# Side-chain replacements in an antibody Fv modelled against TnpV

A lysine on a helix of the TnpV protein from Eubacteriales met the starting antibody Fv in three ways: through a salt bridge, a hydrogen bond and an aromatic ring. All structures and outcomes described here were computed predictions, and none was tested by experiment.

Target sequence: MELKDTIDLMTSEDYKDRFKAEYYQTKIRYDKLHKMLVKNEAGVLDFTPTVPISKLMEQKRYMGEYLRMLEIRAAIENIDL

Starting Fv: VH: EVQLVESGGGLIQPGGSLRLSCVVSGFTLRNYNMSWIRQAPGKGLEWVSVIGRRGRTHYADSVKGRFTISRDSSQNTLYLQMNSLRAEDTAVYYCARVQNALDAWGQGTLVTVSS VL: DIQMTQSPSPLSASVGDRVTITCQASQDIGFFLNWYQQKPGKAPKLLIHDTSSLQAGVPSRFSGSGSGTDFTFTISSLQPEDIATYYCQQDFGVYYTFGGGTKVEIK

The predicted pose of the binder on its target:
């Protein structure tokens, strides 16, 4: 799923669809950040980040914590992710 | 126009050595990660090695300690030094550019390891 | 190592048929899966990167979908020039792992 695939969910009248949109948009960005950080540590990233790596690692940690909380909320509210 | 041209393949006995070359044009080699991929006759694709644009190298377990990837950026040439060759190393060897994915490939050079 | 299991192999279909190839990863790889086409005697060609993003110049009859461990490659209407072997490849880690390939033939 790409970000463009979440547009209909994001604008849905159903709050469960809007919840899914928030989750998928965050997860897509998180997975891209994760891959970038892994490639950088392995020395095979194909560009040079302008933001310090330590800050990007902090961002990834916060996004991961947020995703975990969304997964917990989805389980409580019976939202199928 | 992006082009990659492999050379240096041939017939060699087990235990021998070969060095493959990949001359690139249409881009600056040192700005990209570069990879070798091989394909045994009638078989699928197998990744062999990568060199990052800053020089870090990685190898498939099947070739670690025997193969060395390197480059000469002044000549826009990627190399694969293959030592202690075995029959299972028989394959067409492709060089490829990494830009998100393996987006440009050479036509390959055949290495045959046989008694 | 991330194992990639590709099916079917081989596959025969008629011109105009919808062709579907599946690829399964041994662990969650997000969307980091690419598809390559290899015609007989030729080098592989990248068709699709990141699950569903078509490379420039790739016909719209080719598409990809999936996430996590299960991925699908589709040719909506098979053409004679689509005779080739198709490979999936994971790009989640440092190492690349290819599927075993699916040879597509016209019957």
């Amino acid at each position: 799923m790409e970000l463009k695939d979440t547009i209909d969910l994001m604008t849905s009248e159903d709050y469960k669809d809007r919840f899914k949109a928030e989750y998928y948009q965050t997860k897509i960005r998180y997975d891209k950040l994760h891959k970038m950080l892994v490639k950088n540590e392995a020395g095979v990233l194909d560009f040079t980040p302008t933001v310090p790596i330590s800050k990007l690692m902090e961002q990834k940690r916060y996004m991961g914590e947020y995703l975990r909380m969304l997964e917990i909320r989805a389980a409580i509210e019976n939202i199928d992710l | 126009e992006v082009q990659l041209v492999e050379s240096g393949g041939g017939l060699i006995q087990p235990g021998g050595s070969l060095r493959l070359s990949c001359v690139v044009s249409g881009f600056t080699l040192r700005n990209y990660n570069m990879s070798w991929i091989r394909q045994a006759p009638g078989k699928g694709l197998e990744w062999v090695s990568v060199i990052g644009r800053r020089g870090r190298t990685h190898y498939a377990d099947s070739v670690k300690g025997r193969f060395t990837i390197s480059r000469d950026s002044s000549q826009n040439t990627l190399y694969l030094q293959m030592n202690s060759l075995r029959a299972e190393d028989t394959a067409v060897y492709y060089c490829a550019r990494v830009q998100n994915a393996l987006d440009a490939w050479g036509q390959g050079t055949l290495v045959t390891v046989s008694s | 190592d991330i194992q990639m299991t590709q099916s079917p192999s081989p596959l025969s279909a008629s011109v105009g048929d919808r062709v579907t190839i599946t690829c399964q990863a041994s662990q969650d790889i997000g969307f980091f899966l690419n598809w390559y086409q290899q015609k007989p005697g030729k080098a592989p060609k990248l068709l699709i990167h990141d699950t569903s993003s078509l490379q420039a110049g790739v016909p719209s009859r080719f598409s990809g979908s999936g996430s996590g461990t299960d991925f699908t490659f589709t040719i909506s209407s098979l053409q004679p020039e689509d005779i080739a072997t198709y490979y999936c490849q994971q790009d989640f880690g440092v190492y690349y792992t290819f599927g075993g390939g699916t040879k597509v033939e016209i019957k």

Numbering is sequential along each chain; binder residues are marked VH or VL, and unmarked residues belong to the target. The lysine, K35, lay with D31, K32 and K39 on a helical surface facing VL, while VH covered the loop from G43 to T48. Each mutant was built from, and compared with, the best design so far, termed the reference.

## 1. VL G30->A

When VL G30->A was introduced into the starting Fv, predicted binding improved. The glycine in CDR-L1 had only grazed D31, whereas alanine rested against it, suggesting that the methyl group filled a small gap. Although the contacts of VH R54 with T48 and VL V94 with A42 were lost, this mutant became the reference.

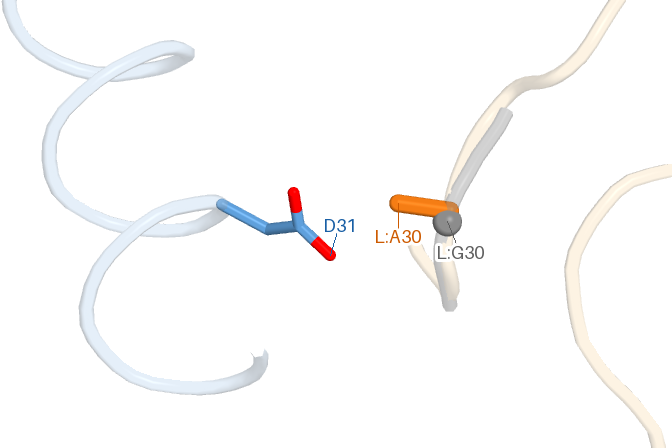
VL G30->A beside target D31, with the old side chain in gray, the new one in orange and target residues in blue. The close-ups each come from a single predicted structure, whose polar contacts are dashed; a bond that most other predictions lack is treated as absent in the text.

## 2. VH N100->E, VL D50->E and VL G93->A

These three replacements gave a better predicted binder and were carried forward. In CDR-L2, VL E50 exchanged a marginal contact with K35 for a salt bridge to K32, plausibly through its longer reach. VH E100 and VL A93 kept their backbone hydrogen bonds to D46 and K39, respectively. The individual contributions were not separated.

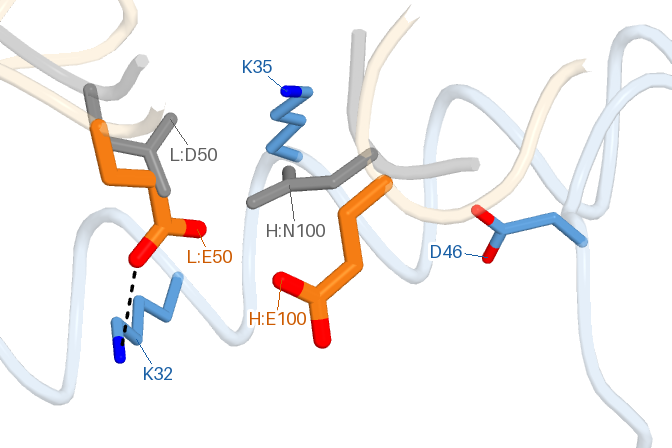
VH N100->E and VL D50->E with target K32, K35 and D46.

## 3. VL A93->F

Relative to the reference, VL A93->F was predicted to be highly detrimental to binding. The CDR-L3 alanine had bonded to K39 through its backbone, but the mutant could not be placed reliably on the target. Since glycine and alanine both fitted, the ring was probably too bulky.

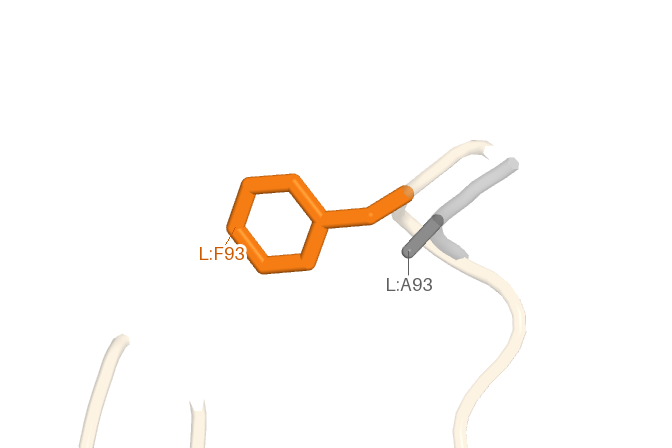
VL A93->F, with no target residue near enough to be drawn.

## 4. VH R56->L, VL S52->G and VL D91->E

With these replacements applied, expected binding was greatly reduced. VH L56 still touched G43 but lost the arginine's packing and hydrogen bond with A42. VL G52 bonded to E2 through its backbone, and VL E91 kept the salt bridge to K39 but not to K35. The VL A93 bond to K39 also disappeared, so several losses may have added up.

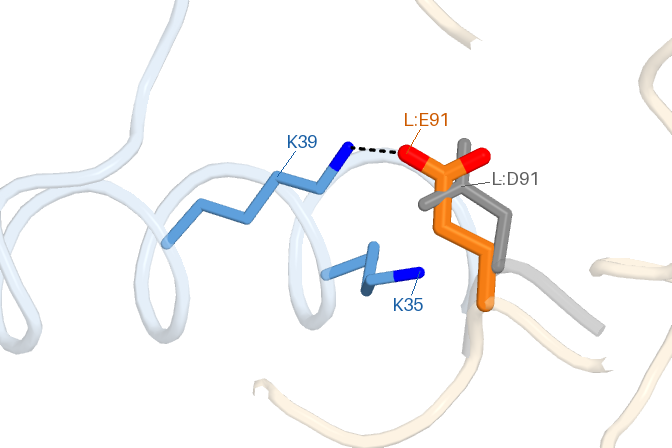
VL D91->E with target K35 and K39.

## 5. VH R53->P and VH E100->H

This pair appeared detrimental to modelled binding. VH R53 in CDR-H2 had lain against D46 and F47 and hydrogen-bonded to T48 and the backbone of L45 and F47. Proline, which cannot donate hydrogen bonds, merely leaned on L45. VH H100 made no persistent contact, leaving both replacements as possible causes.

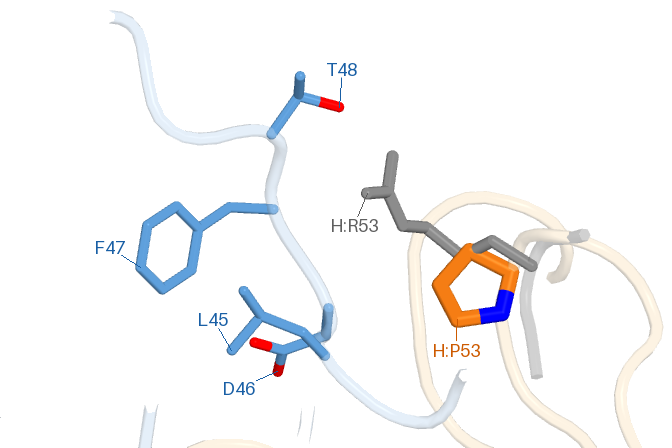
VH R53->P with target L45, D46, F47 and T48.

## 6. VH E100->G

When VH E100->G was introduced, predicted binding was essentially unchanged, and the reference was retained. This CDR-H3 position bonded to D46 through its backbone before and after, which probably explained why the side chain was dispensable.

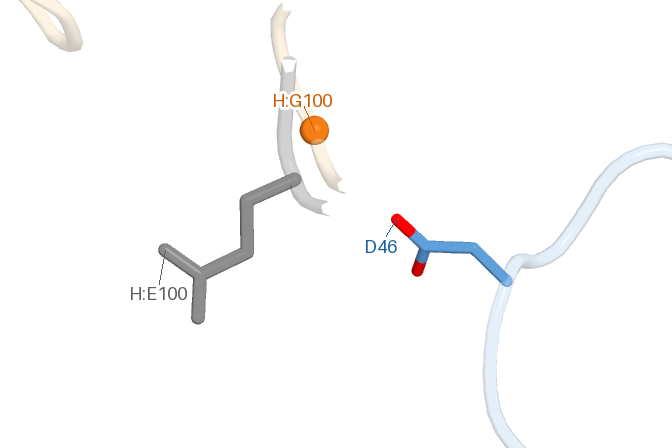
VH E100->G with target D46.

## 7. VH G52->S, VL E50->D and VL Y96->D

This combination gave a far worse predicted binder, with no dependable placement on the target. In the reference, VL E50 had paired with K32, while VH G52 had skimmed G43 and V44, and VL Y96 had brushed K39. Aspartate at VL 50 had allowed a complex in the starting Fv, so that reversion alone seemed an insufficient explanation.

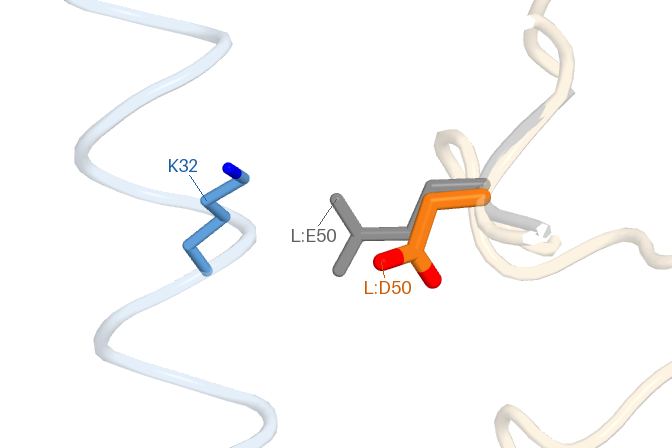
VL E50->D with target K32, the mutant being overlaid on the reference pose.

## 8. VL S52->M and VL Y96->R

Relative to the reference, this pair was computed to be strongly detrimental to binding, and no reliable complex emerged. Methionine lacked the hydroxyl with which VL S52 had bonded to E2, and arginine at VL 96 may have brought positive charge too near K39. Neither explanation was tested alone.

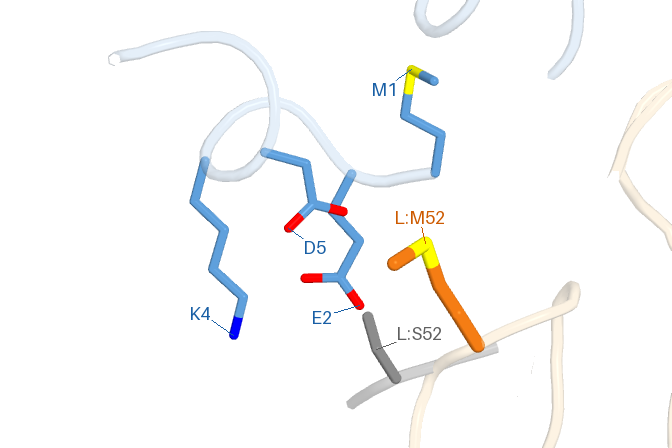
VL S52->M with target M1, E2, K4 and D5.

## 9. VH E100->R and VL F31->G

With both replacements applied, predicted binding was reduced. VH R100 preserved the backbone bond to D46, but glycine removed the CDR-L1 ring that had covered I28, D31 and K32. Neighbouring VL F32 also lost its hold on D31. New contacts from VL T51 to E2 and VL S67 to M1 apparently did not compensate.

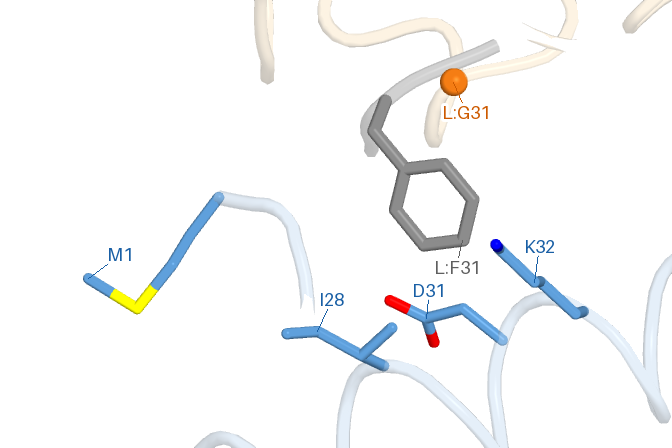
VL F31->G with target M1, I28, D31 and K32.

## 10. VH V98->F and VL F92->Y

These replacements appeared beneficial to computed binding, and the mutant became the reference. In CDR-H3, VH F98 packed against D46, which valine had scarcely reached, and VH V50 gained contact with V44. VL Y92, like the phenylalanine before it, touched the helix only lightly. Fuller packing around the target loop was a plausible cause, although neither replacement was isolated.

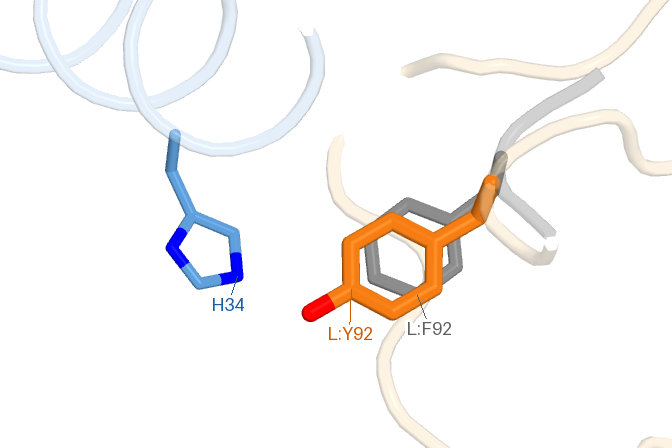
VL F92->Y with target H34.

## 11. VH R54->K, VL L33->V and VL Y95->K

When these three replacements were introduced, predicted binding improved, and all were kept. None of the new residues contacted the target consistently; of the old ones, VH R54 had just brushed T48. Elsewhere, VL Y92 settled against H34 and VL D91 lost its backbone bond to K35. The contacts did not clearly explain the gain.

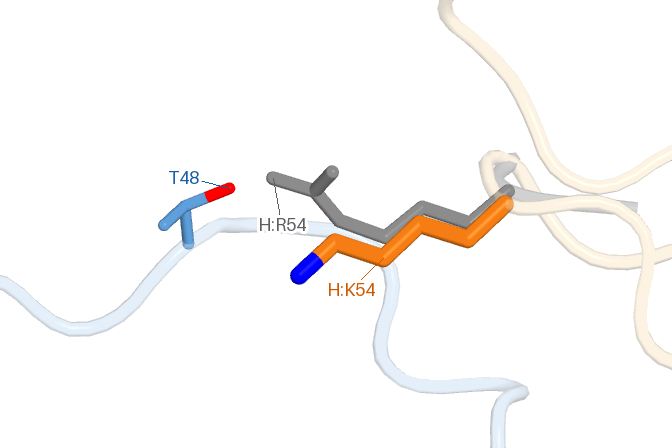
VH R54->K with target T48.

## 12. VH V50->T, VH R53->K and VL E50->K

This set produced a much poorer predicted binder whose position on the target was uncertain. Threonine added polarity where VH V50 had met V44, lysine lacked the branched hydrogen-bonding group of VH R53, and VL K50 reversed the charge that had paired with K32. Any of these could have contributed.

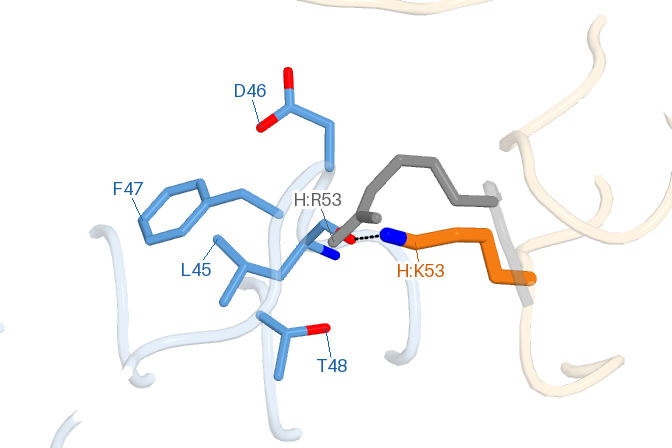
VH R53->K with target L45, D46, F47 and T48.

## 13. VH R53->T and VL Y96->T

Compared with the reference, this pair was predicted to be detrimental to binding. VH T53 only skirted G43 and L45, losing the arginine's hydrogen bonds, and VL T96 gave up a faint contact with K39. As with proline, the residue at VH 53 was probably too short to span the target loop.

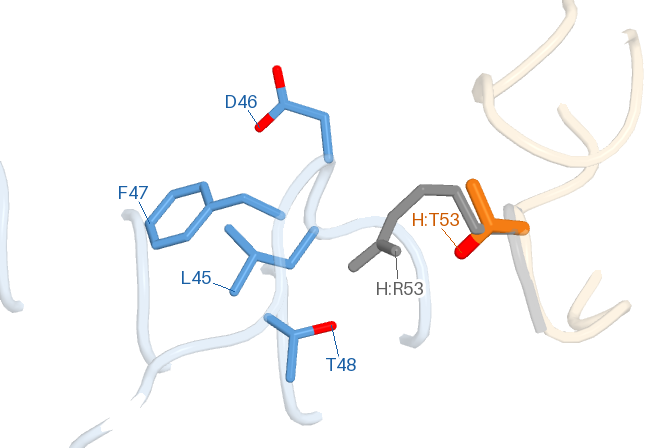
VH R53->T with target L45, D46, F47 and T48.

## 14. VL D91->E

With VL D91->E applied alone, expected binding was reduced. Both acids at this CDR-L3 position formed a salt bridge to K35 and a backbone bond to K39, so the contacts offered no explanation. The extra methylene may have fitted less comfortably, which would also be consistent with mutant 4.

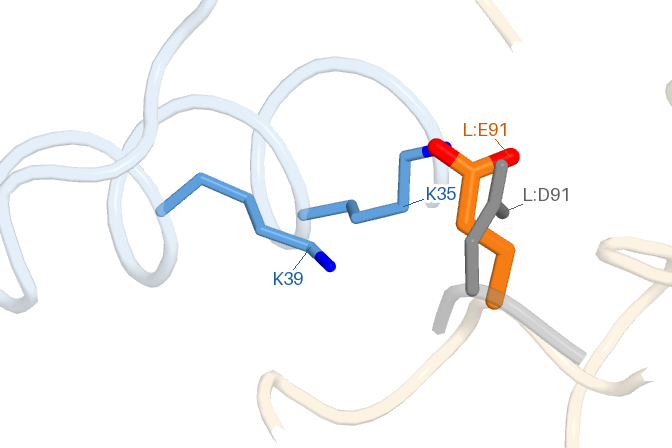
VL D91->E beside target K35 and K39.

## 15. VH F98->Y

VH F98->Y appeared inconsequential for predicted binding and was not adopted. Either ring lay against D46, suggesting that the hydroxyl added little. VL D91 switched its backbone bond from K39 to K35 and gained a salt bridge to K39, without net benefit.

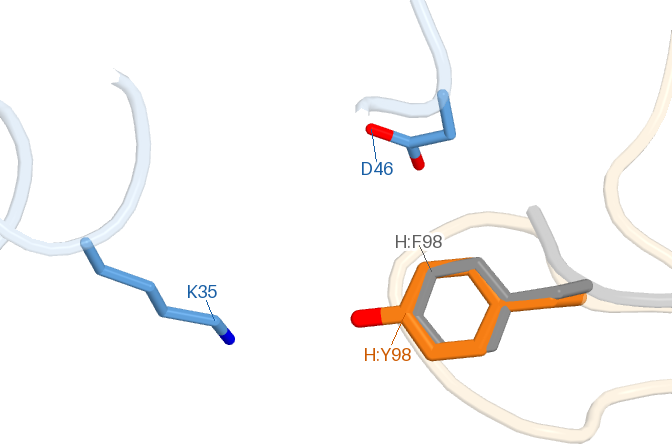
VH F98->Y with target K35 and D46.

## 16. VL S53->K and VL Y96->D

When this pair was introduced, modelled binding improved, and both replacements were retained. In CDR-L2, VL K53 traded the serine's hydrogen bond to E2 for packing against it, while approaching the like charge of K32. VL D96 lost the tyrosine's light touch on K39. These contacts did not account for the gain, although longer-range attraction between the new aspartate and the target lysines was conceivable. Its presence here also suggested that it had not been solely responsible for the outcome of mutant 7.

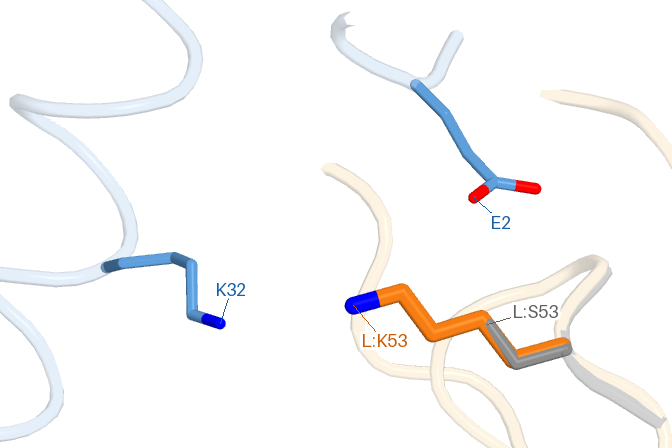
VL S53->K with target E2 and K32.

## The final design and the preferences of the target

Mutant 16 was the best overall, with a confidently modelled interface and far better predicted binding than the starting Fv. It carried VH R54->K, V98->F and N100->E, together with VL G30->A, L33->V, D50->E, S53->K, F92->Y, G93->A, Y95->K and Y96->D.

Final Fv: VH: EVQLVESGGGLIQPGGSLRLSCVVSGFTLRNYNMSWIRQAPGKGLEWVSVIGRKGRTHYADSVKGRFTISRDSSQNTLYLQMNSLRAEDTAVYYCARFQEALDAWGQGTLVTVSS VL: DIQMTQSPSPLSASVGDRVTITCQASQDIAFFVNWYQQKPGKAPKLLIHETSKLQAGVPSRFSGSGSGTDFTFTISSLQPEDIATYYCQQDYAVKDTFGGGTKVEIK

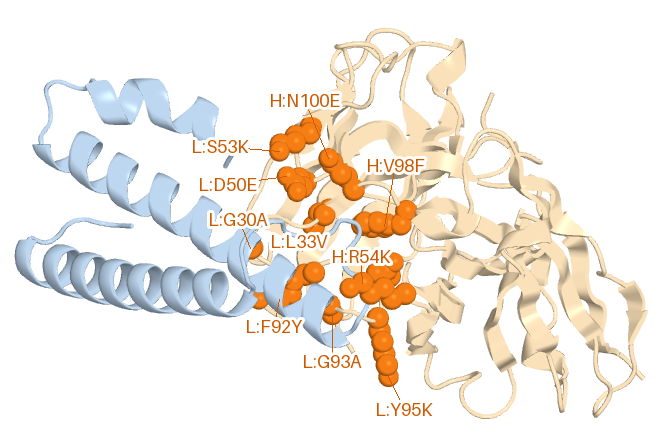
The final complex, with the target in pale blue, the binder in pale orange and side chains differing from the start as orange spheres.

Along the target helix, the predictions favored acids of suitable length opposite the lysines: aspartate at VL 91 for K35 and, on evidence from combined replacements, glutamate at VL 50 for K32. They also favored alanine at VL 30 against D31, with aromatic rings at VL 31, 32 and 92 covering the surface from I28 to K35. Serine at VL 52 supplied a hydrogen bond to E2.

Along the target loop, the favored designs had arginine at VH 53 for multiple hydrogen bonds, phenylalanine or tyrosine at VH 98 against D46, and VH N33, V50, R56 and H58 around A42 to V44. VH 100 bonded through its backbone and needed no side chain.

The predictions argued most directly against a bulky ring at VL 93 and a longer acid at VL 91. Less directly, because other replacements came with them, they argued against replacing VH R53, removing the ring of VL F31, and placing positive charge at VL 50 or VL 96.